# Shaping a minibinder against a PD-(D/E)XK endonuclease-like domain

Our target is a protein containing a PD-(D/E)XK endonuclease-like domain, a fold common among enzymes that cut DNA. Its site spans strands, neighboring loops and helical surface, mixing charged side chains with valines and tyrosines.

Here is the target: MSIRHNCESSGCYIKKQTPDWGFLDNSFSGKIKISDMDGMVEANGHLLILEWKREGVAISDGQRIMFEKITTNSRITVYVIFGDPEYSIPKHIKIYKDGVIVNDKECAAENLKNYCTYWEKSVRELITDN

And here is our starting minibinder, 75 residues long: SPEMERTVRRVERIARSGSPMARSAPSALRRYRRVRAHESESPLMAELKDQASNALRNIVRRSEEDDEEERRRRQ

This is the structural model for those sequences.
Amino acid sequence: MSIRHNCESSGCYIKKQTPDWGFLDNSFSGKIKISDMDGMVEANGHLLILEWKREGVAISDGQRIMFEKITTNSRITVYVIFGDPEYSIPKHIKIYKDGVIVNDKECAAENLKNYCTYWEKSVRELITDN
Amino acid sequence: SPEMERTVRRVERIARSGSPMARSAPSALRRYRRVRAHESESPLMAELKDQASNALRNIVRRSEEDDEEERRRRQ
């Protein structure tokens, strides 16, 4: 059981102890390294990953490949939220599912709340991926 | 819609191909068929239907982009 406080408040990052994982950088081949994750939610064995980007910042090629791979044949959905993470002001969203973008549209805070609610209902009640 | 029927057939062909997009096609098709069969007009179902349709369209688009890039490399 986990109650997750997502970062609607900028203070939650300031108060948390974030471990330094640099000592593991050489444990992986190539350019693989441990990534930070802005937020995640689990429901019914499915995972929603939430990634903030400042307005105008593109998804890197490395991130795009990762989002495509982890959402292919999986129980993982990714919300990439463009806007102002410091004040929790979303402006645009890209949603990855099934290895592709399934939504790419303007997104205000109310829309994002609805998308999160819809995601949870869909994984609990309407659509189950094996 | 007739356009979506064509898109579905295109994705079914991609699923049987050697395309990199073949890996995404089965789950996207299954999801589309499930939500299309649902009669509800709720905002939840409208969003899920939109996402499922977009997944199929984007599988086709990515397959076409891969083909176009391959042609450019052969020039």
């Amino acid at each position: 059981m986990s109650i997750r406080h997502n970062c609607e408040s900028s203070g939650c990052y300031i108060k948390k102890q974030t471990p330094d994982w640099g000592f593991l950088d050489n444990s992986f081949s190539g350019k693989i390294k441990i990534s930070d994750m802005d937020g995640m939610v689990e429901a019914n064995g499915h995972l929603l990953i939430l990634e903030w980007k400042r307005e105008g910042v593109a998804i890197s090629d490395g991130q795009r490949i990762m989002f495509e791979k982890i959402t292919t044949n999986s129980r993982i959905t990714v919300y990439v939220i463009f806007g102002d993470p410091e004040y929790s002001i979303p402006k645009h969203i890209k949603i990855y599912k099934d290895g592709v973008i399934v939504n790419d549209k303007e997104c205000a805070a109310e829309n994002l709340k609805n998308y999160c609610t819809y995601w949870e209902k869909s994984v609990r009640e309407l659509i189950t991926d094996n | 819609s007739p356009e979506m029927e064509r898109t579905v057939r295109r994705v079914e062909r991609i699923a049987r191909s050697g395309s990199p997009m073949a890996r995404s096609a089965p789950s996207a098709l299954r999801r589309y068929r499930r939500v299309r069969a649902h009669e509800s007009e709720s905002p939840l179902m409208a969003e899920l239907k939109d996402q499922a349709s977009n997944a199929l369209r984007n599988i086709v688009r990515r397959s076409e982009e891969d083909d176009e890039e391959e042609r450019r490399r052969r020039q």

Every structure and every shift in binding we discuss is computed, not measured.

The binder's second helix lies against the target's Lys97 and Asp98. Its third runs from the target's Tyr115 and Tyr118 along the strand carrying Val100 to Asn103. Changes are always to the binder, and every residue I mention numbered 64 or higher is the target's. Each step is compared with the best design so far, which I call the reference.

## Gln51 to Leu and Asn58 to His

Taken together, these changes appear to disfavor predicted binding strongly. In the reference, Gln51 rests against the target's Val102 and Asn103, while Asn58 touches Val100 and hydrogen-bonds to the backbone of Ile101. The variant cannot be placed reliably, and we cannot separate the two changes.

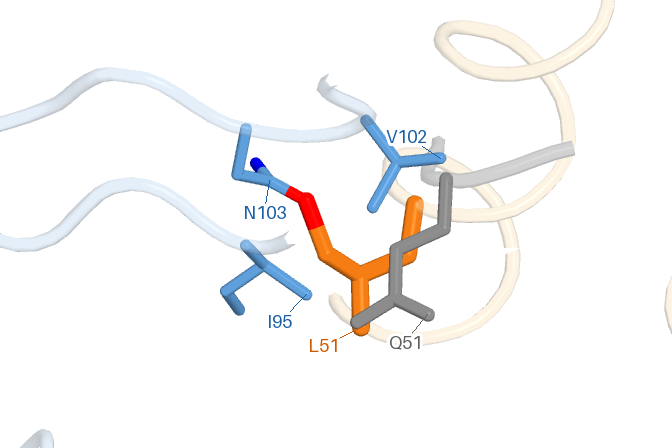
Gln51 to Leu near the target's Ile95, Val102 and Asn103, with the old side chain gray, the new one orange and target residues blue. Throughout, dashed lines are the polar contacts of just the one model drawn; the discussion ignores those that don't recur across predictions.

## Glu47 to Lys

For Glu47 to Lys, the model expects binding to fall sharply. The glutamate hydrogen-bonds to the target's Asn103, forms a salt bridge with Lys105 and lies against Tyr115 and Tyr118. With lysine, no dependable complex emerges, perhaps because a positive charge now faces Lys105.

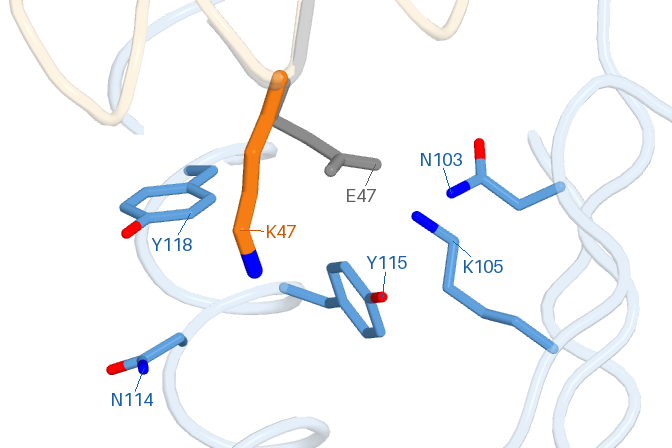
Glu47 to Lys, overlaid on the earlier design's pose, near the target's Asn103, Lys105, Tyr115 and Tyr118.

## Ala55 to Ile

The predicted effect of Ala55 to Ile is much weaker binding. Alanine only grazes the target's Asp98, Val100 and Val102; isoleucine presses against those and Lys97. But the binder's Leu44, Asp50 and Asn54 lose contacts, suggesting that the extra bulk unseats the helix.

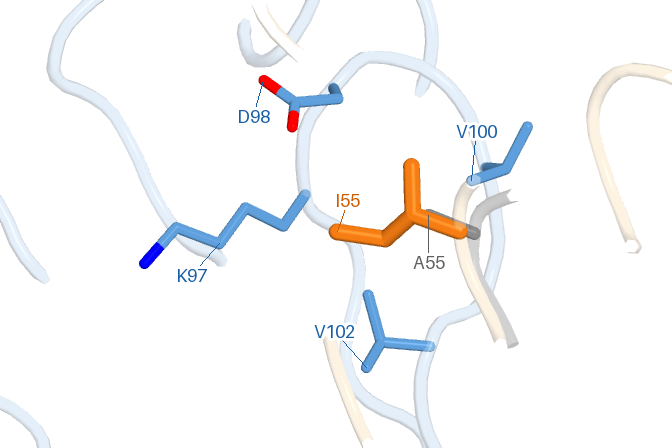
Ala55 to Ile beside the target's Lys97, Asp98, Val100 and Val102.

## Ser27 to Asp

For Ser27 to Asp, the computed call is better binding. A hydrogen bond to the target's Asp98 gives way to two negative charges close together, and the binder's Leu44 leaves Leu126. These contacts do not explain the gain. Asp27 goes into the reference.

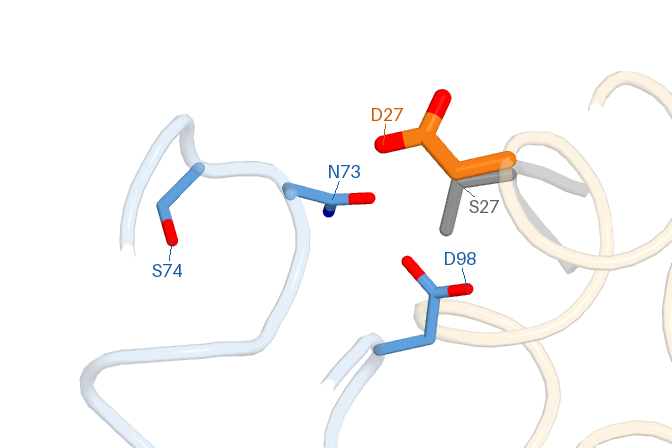
Ser27 to Asp near the target's Asn73, Ser74 and Asp98.

## Arg31 to Thr and Gln51 to Glu

Evaluated as a pair, these changes badly hurt predicted binding. Arg31 had salt bridges with the target's Asp98 and Asp129, and Gln51 lay against Val102. The variant's position is too uncertain to read contacts from, and either change could be responsible.

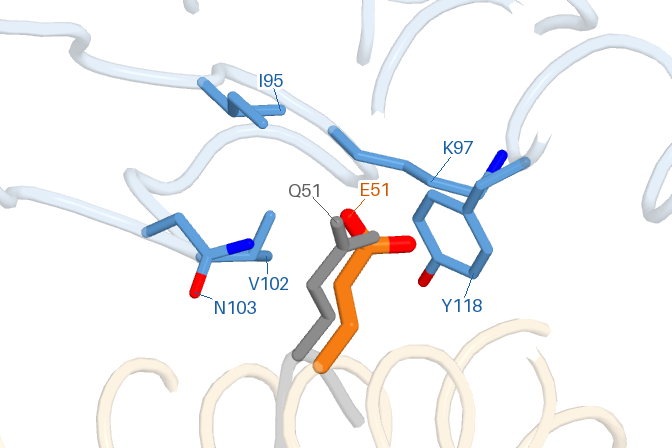
Gln51 to Glu near the target's Lys97, Val102, Asn103 and Tyr118.

## Ile59 to Glu

Taken on its own, Ile59 to Glu appears to disfavor binding greatly in the model. Isoleucine only brushes the target's Val100, yet glutamate leaves us without a trustworthy pose. A charge may be unwelcome beside that nonpolar side chain.

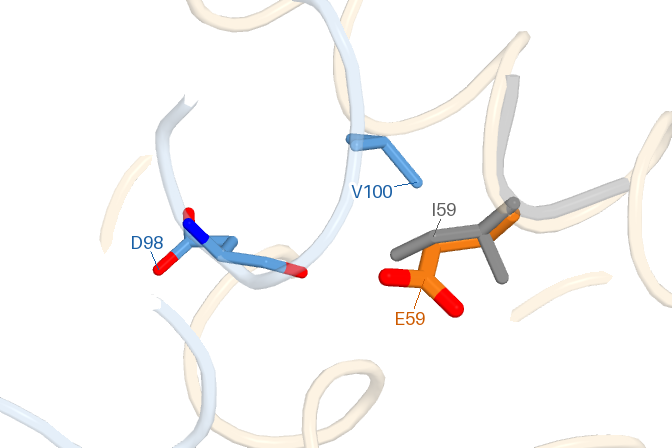
Ile59 to Glu, overlaid on the earlier design's pose, near the target's Asp98 and Val100.

## Asp27 to Asn and Pro43 to Leu

For these two changes, the model expects binding to fall. Asn27 removes the like-charge pairing with the target's Asp98 and hydrogen-bonds to Asn73, while Leu43 skims Tyr118 just as proline did. The contacts offer no explanation, and neither change is isolated.

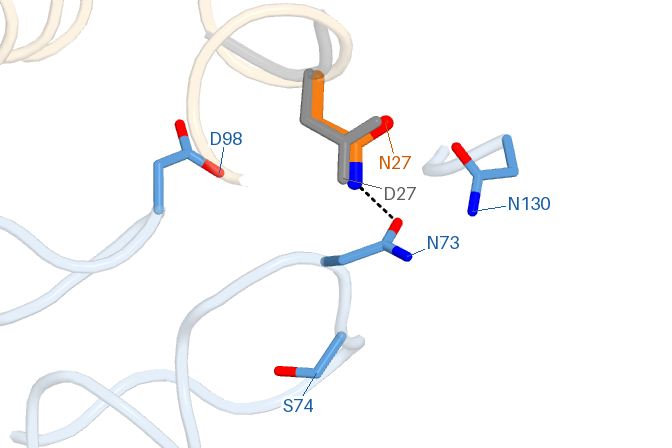
Asp27 to Asn near the target's Asn73, Ser74 and Asp98.

## Arg31 to Glu

The expected effect of Arg31 to Glu is weaker binding. Glutamate turns a like-charge encounter with the target's Lys97 into a salt bridge, but gives up the bridges to Asp98 and Asp129 and the packing against Thr128. The binder's Ala28 also leaves Asp98. I infer that satisfying the aspartates matters more than satisfying the lysine.

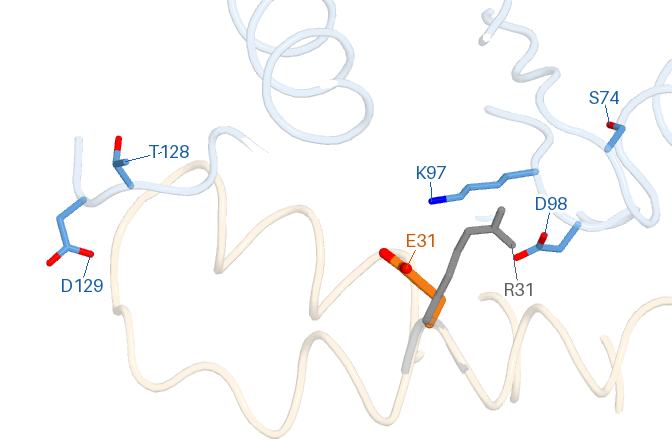
Arg31 to Glu among the target's Lys97, Asp98, Thr128 and Asp129.

## Arg34 to Lys

For Arg34 to Lys, the computed call is no real difference. Arginine hydrogen-bonds to the target's Asn130 and the backbone of Leu126 and Asp129, and leans on Thr128. Lysine hardly reaches this terminal loop, so those bonds may contribute little. We keep arginine.

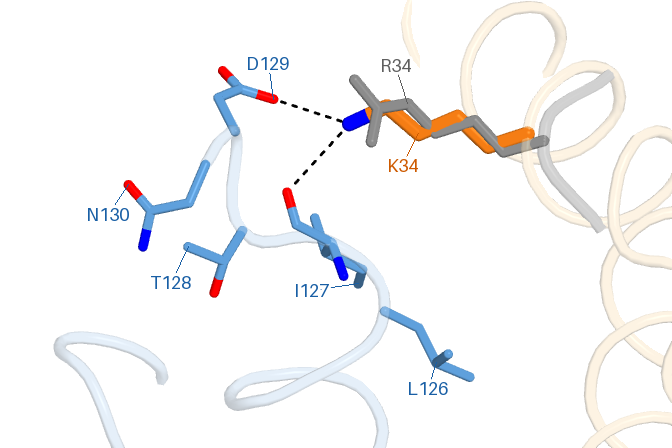
Arg34 to Lys along the target's Leu126 to Asn130.

## Leu44 to Glu

On evaluation, Leu44 to Glu hurts predicted binding. Both side chains lie against the target's Tyr118 and Lys121, and glutamate adds a salt bridge to that lysine. Presumably the bridge does not repay the cost of putting a charge where leucine covered an aromatic ring.

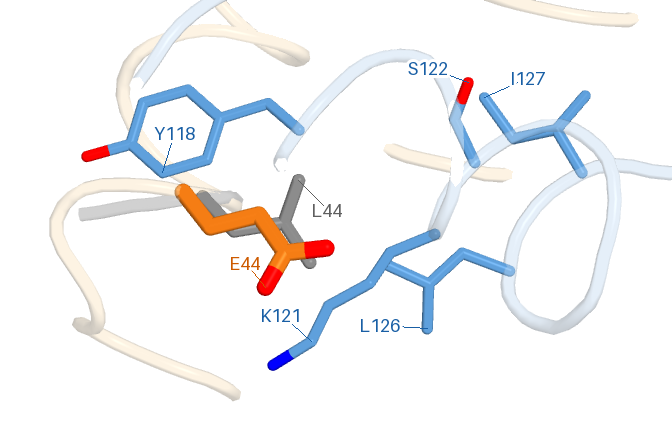
Leu44 to Glu beside the target's Tyr118, Lys121 and Ser122.

## Ser19 to Gly and Glu47 to Tyr

Taken together, these changes appear to favor predicted binding. Position 19, in a binder loop, makes no lasting target contact either way. Tyr47 gives up glutamate's links to the target's Asn103 and Lys105, stays against Tyr115 and Tyr118, and hydrogen-bonds to Tyr79. Elsewhere on the binder, Asp50 and Gln51 now hydrogen-bond to Asn103, and Ile59 settles against Val100.

A ring with a hydroxyl plausibly suits this cluster of tyrosines, although we cannot exclude a contribution from glycine. Both changes enter the reference.

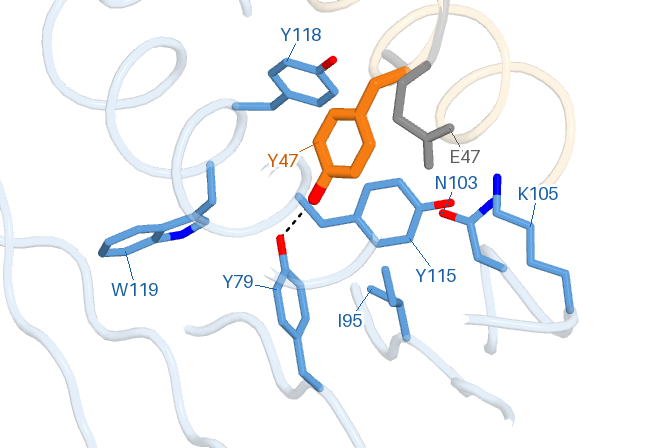
Glu47 to Tyr among the target's Tyr79, Asn103, Lys105, Tyr115 and Tyr118.

## Tyr47 to Met and Arg62 to Lys

For this pair, the model expects binding to fall. Met47 still contacts the target's Tyr115 and Tyr118 but loses the hydrogen bond to Tyr79. Lys62 preserves the salt bridge with Glu68 and no longer sits close to Arg64. Losing the tyrosine seems the likelier cause, though this step cannot establish that.

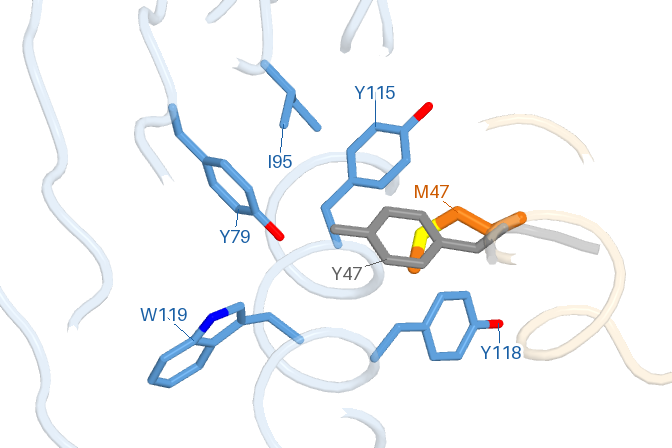
Tyr47 to Met among the target's Tyr79, Tyr115 and Tyr118.

## Arg23 to Lys

The predicted effect of Arg23 to Lys is that binding gets neither stronger nor weaker. Both residues are positive and only graze the target's Thr72 and Asn73, so little seems to be at stake. The reference stands.

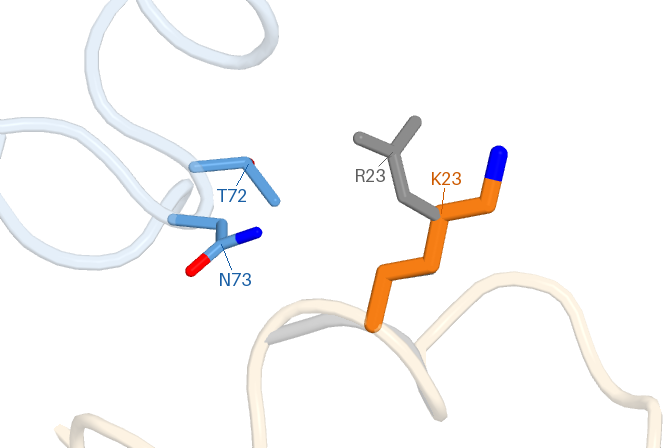
Arg23 to Lys near the target's Thr72 and Asn73.

## Arg31 to Val

For Arg31 to Val, the computed call is much worse binding. Valine touches the target's Ile127 but loses the salt bridge to Asp98 and the packing against Lys97 and Thr128. The binder's Arg34, Met45 and Leu48 also lose contacts with the terminal loop. Arginine's reach and charge probably help hold this region together.

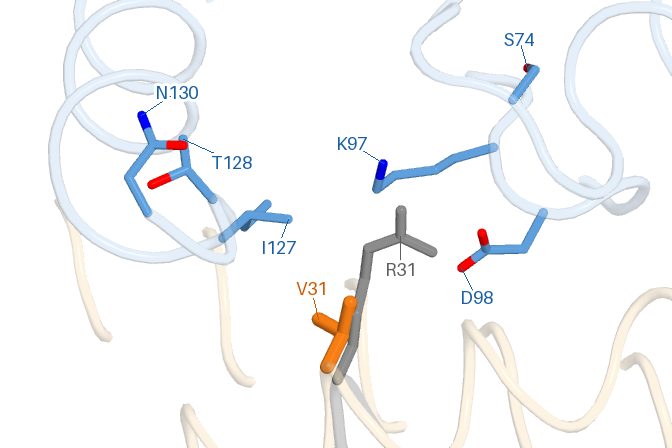
Arg31 to Val near the target's Lys97, Asp98, Ile127 and Thr128.

## Ala28 to Leu and Arg31 to Gln

Evaluated together, these changes severely hurt predicted binding. Leu28 rests against the target's Asp98 as alanine did, but Gln31 loses arginine's contacts and merely brushes Asp129. The binder's Ser24 also loses its hydrogen bond to the Asp98 backbone. This fits a need for arginine, though the larger leucine may share the blame.

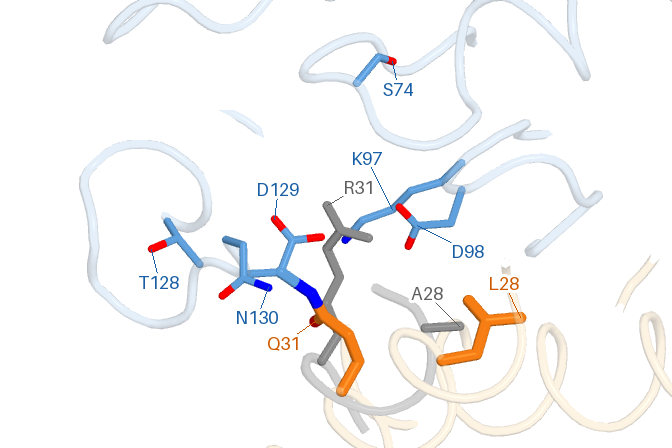
Arg31 to Gln and Ala28 to Leu near the target's Lys97, Asp98, Thr128 and Asp129.

## Asn54 to Arg

Taken on its own, Asn54 to Arg appears to disfavor binding in the model. Arginine still touches the target's Val102 but loses the hydrogen bond to its backbone, and the binder's Asp50 lets go of Asn103. A short amide seems better sized for this strand.

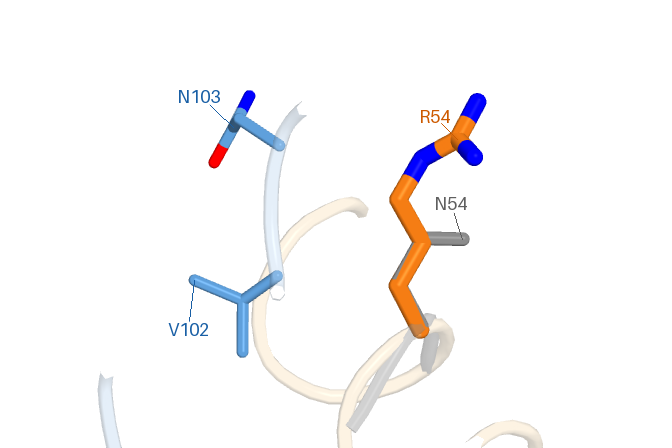
Asn54 to Arg beside the target's Val102 and Asn103.

## Asp50 to Glu

For Asp50 to Glu, the model expects binding to rise. Glutamate keeps the hydrogen bond to the target's Asn103 and adds a salt bridge with Lys105, probably because it is one carbon longer. The binder's Arg31 also gains contacts with Asp98 and the Thr128 backbone, while Leu48 leaves Thr128. Glu50 joins the reference.

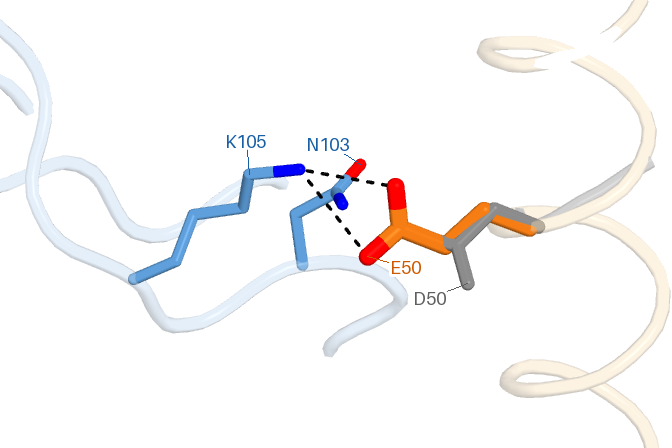
Asp50 to Glu beside the target's Asn103 and Lys105.

## Gln51 to Val

The modelled effect of Gln51 to Val is weaker binding. Valine stays against the target's Val102 but loses both the packing and the hydrogen bond with Asn103. The binder's Arg31 also loses a salt bridge to Asp129. Glutamine apparently supplies a length and polar tip that valine lacks.

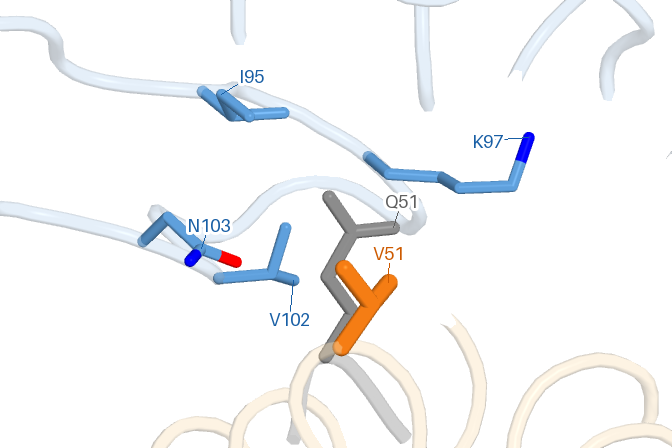
Gln51 to Val near the target's Ile95, Val102 and Asn103.

## Ala28 to Leu and Gln51 to Arg

For this pair, the computed call is far worse binding. Larger side chains replace alanine against the target's Asp98 and glutamine against Val102 and Asn103, and no reliable complex results. Crowding is plausible at either position, but neither change is tested alone.

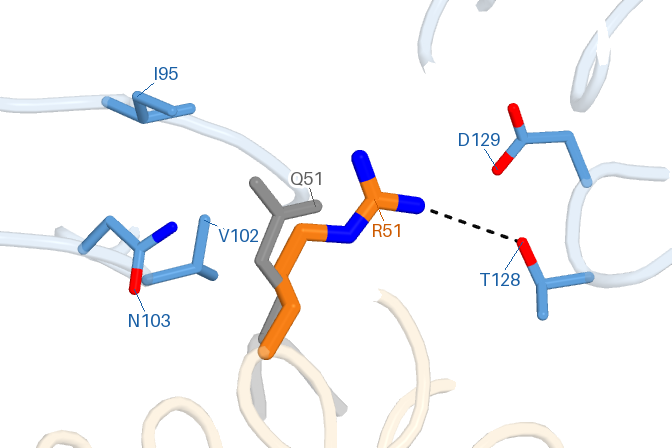
Gln51 to Arg near the target's Val102, Asn103, Thr128 and Asp129.

## The resulting design

The best design carries Ser19 to Gly, Ser27 to Asp, Glu47 to Tyr and Asp50 to Glu. It is predicted to bind far better than the start, and its interface is modelled with confidence.

Its sequence is: SPEMERTVRRVERIARSGGPMARSAPDALRRYRRVRAHESESPLMAYLKEQASNALRNIVRRSEEDDEEERRRRQ

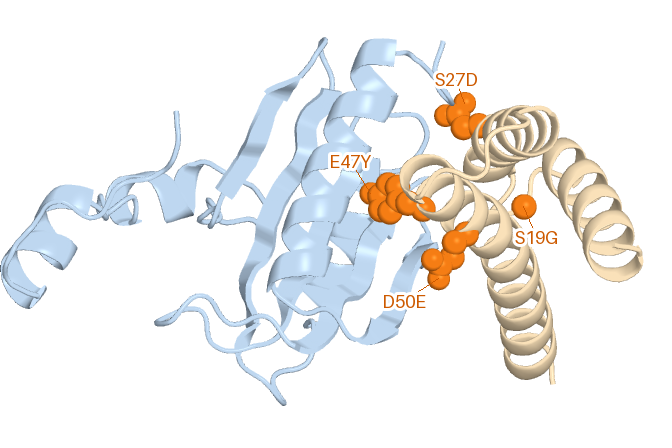
The whole final complex, with the target pale blue, the binder pale orange and side chains that differ from the start as orange spheres.

## What this target wants from a binder

On the binder's second helix, the predictions favor arginine at 31, reaching the target's Asp98 and Asp129. They also favor aspartate over serine at 27, for reasons the contacts leave open. Positions 23 and 34 tolerate lysine.

On the third helix, they favor leucine at 44 against the target's Tyr118 and, on evidence from paired changes, tyrosine at 47 among Tyr79, Tyr115 and Tyr118. Along the target's strand, they favor glutamate at 50 for Asn103 and Lys105, glutamine at 51 for Asn103, asparagine at 54 for the Val102 backbone, and a small alanine at 55.

They argue against replacing Arg31, putting lysine at 47, putting glutamate at 44 or 59, and adding bulk at 54 or 55. A new salt bridge or extra packing can still accompany weaker predicted binding, so weigh each new contact against what it displaces.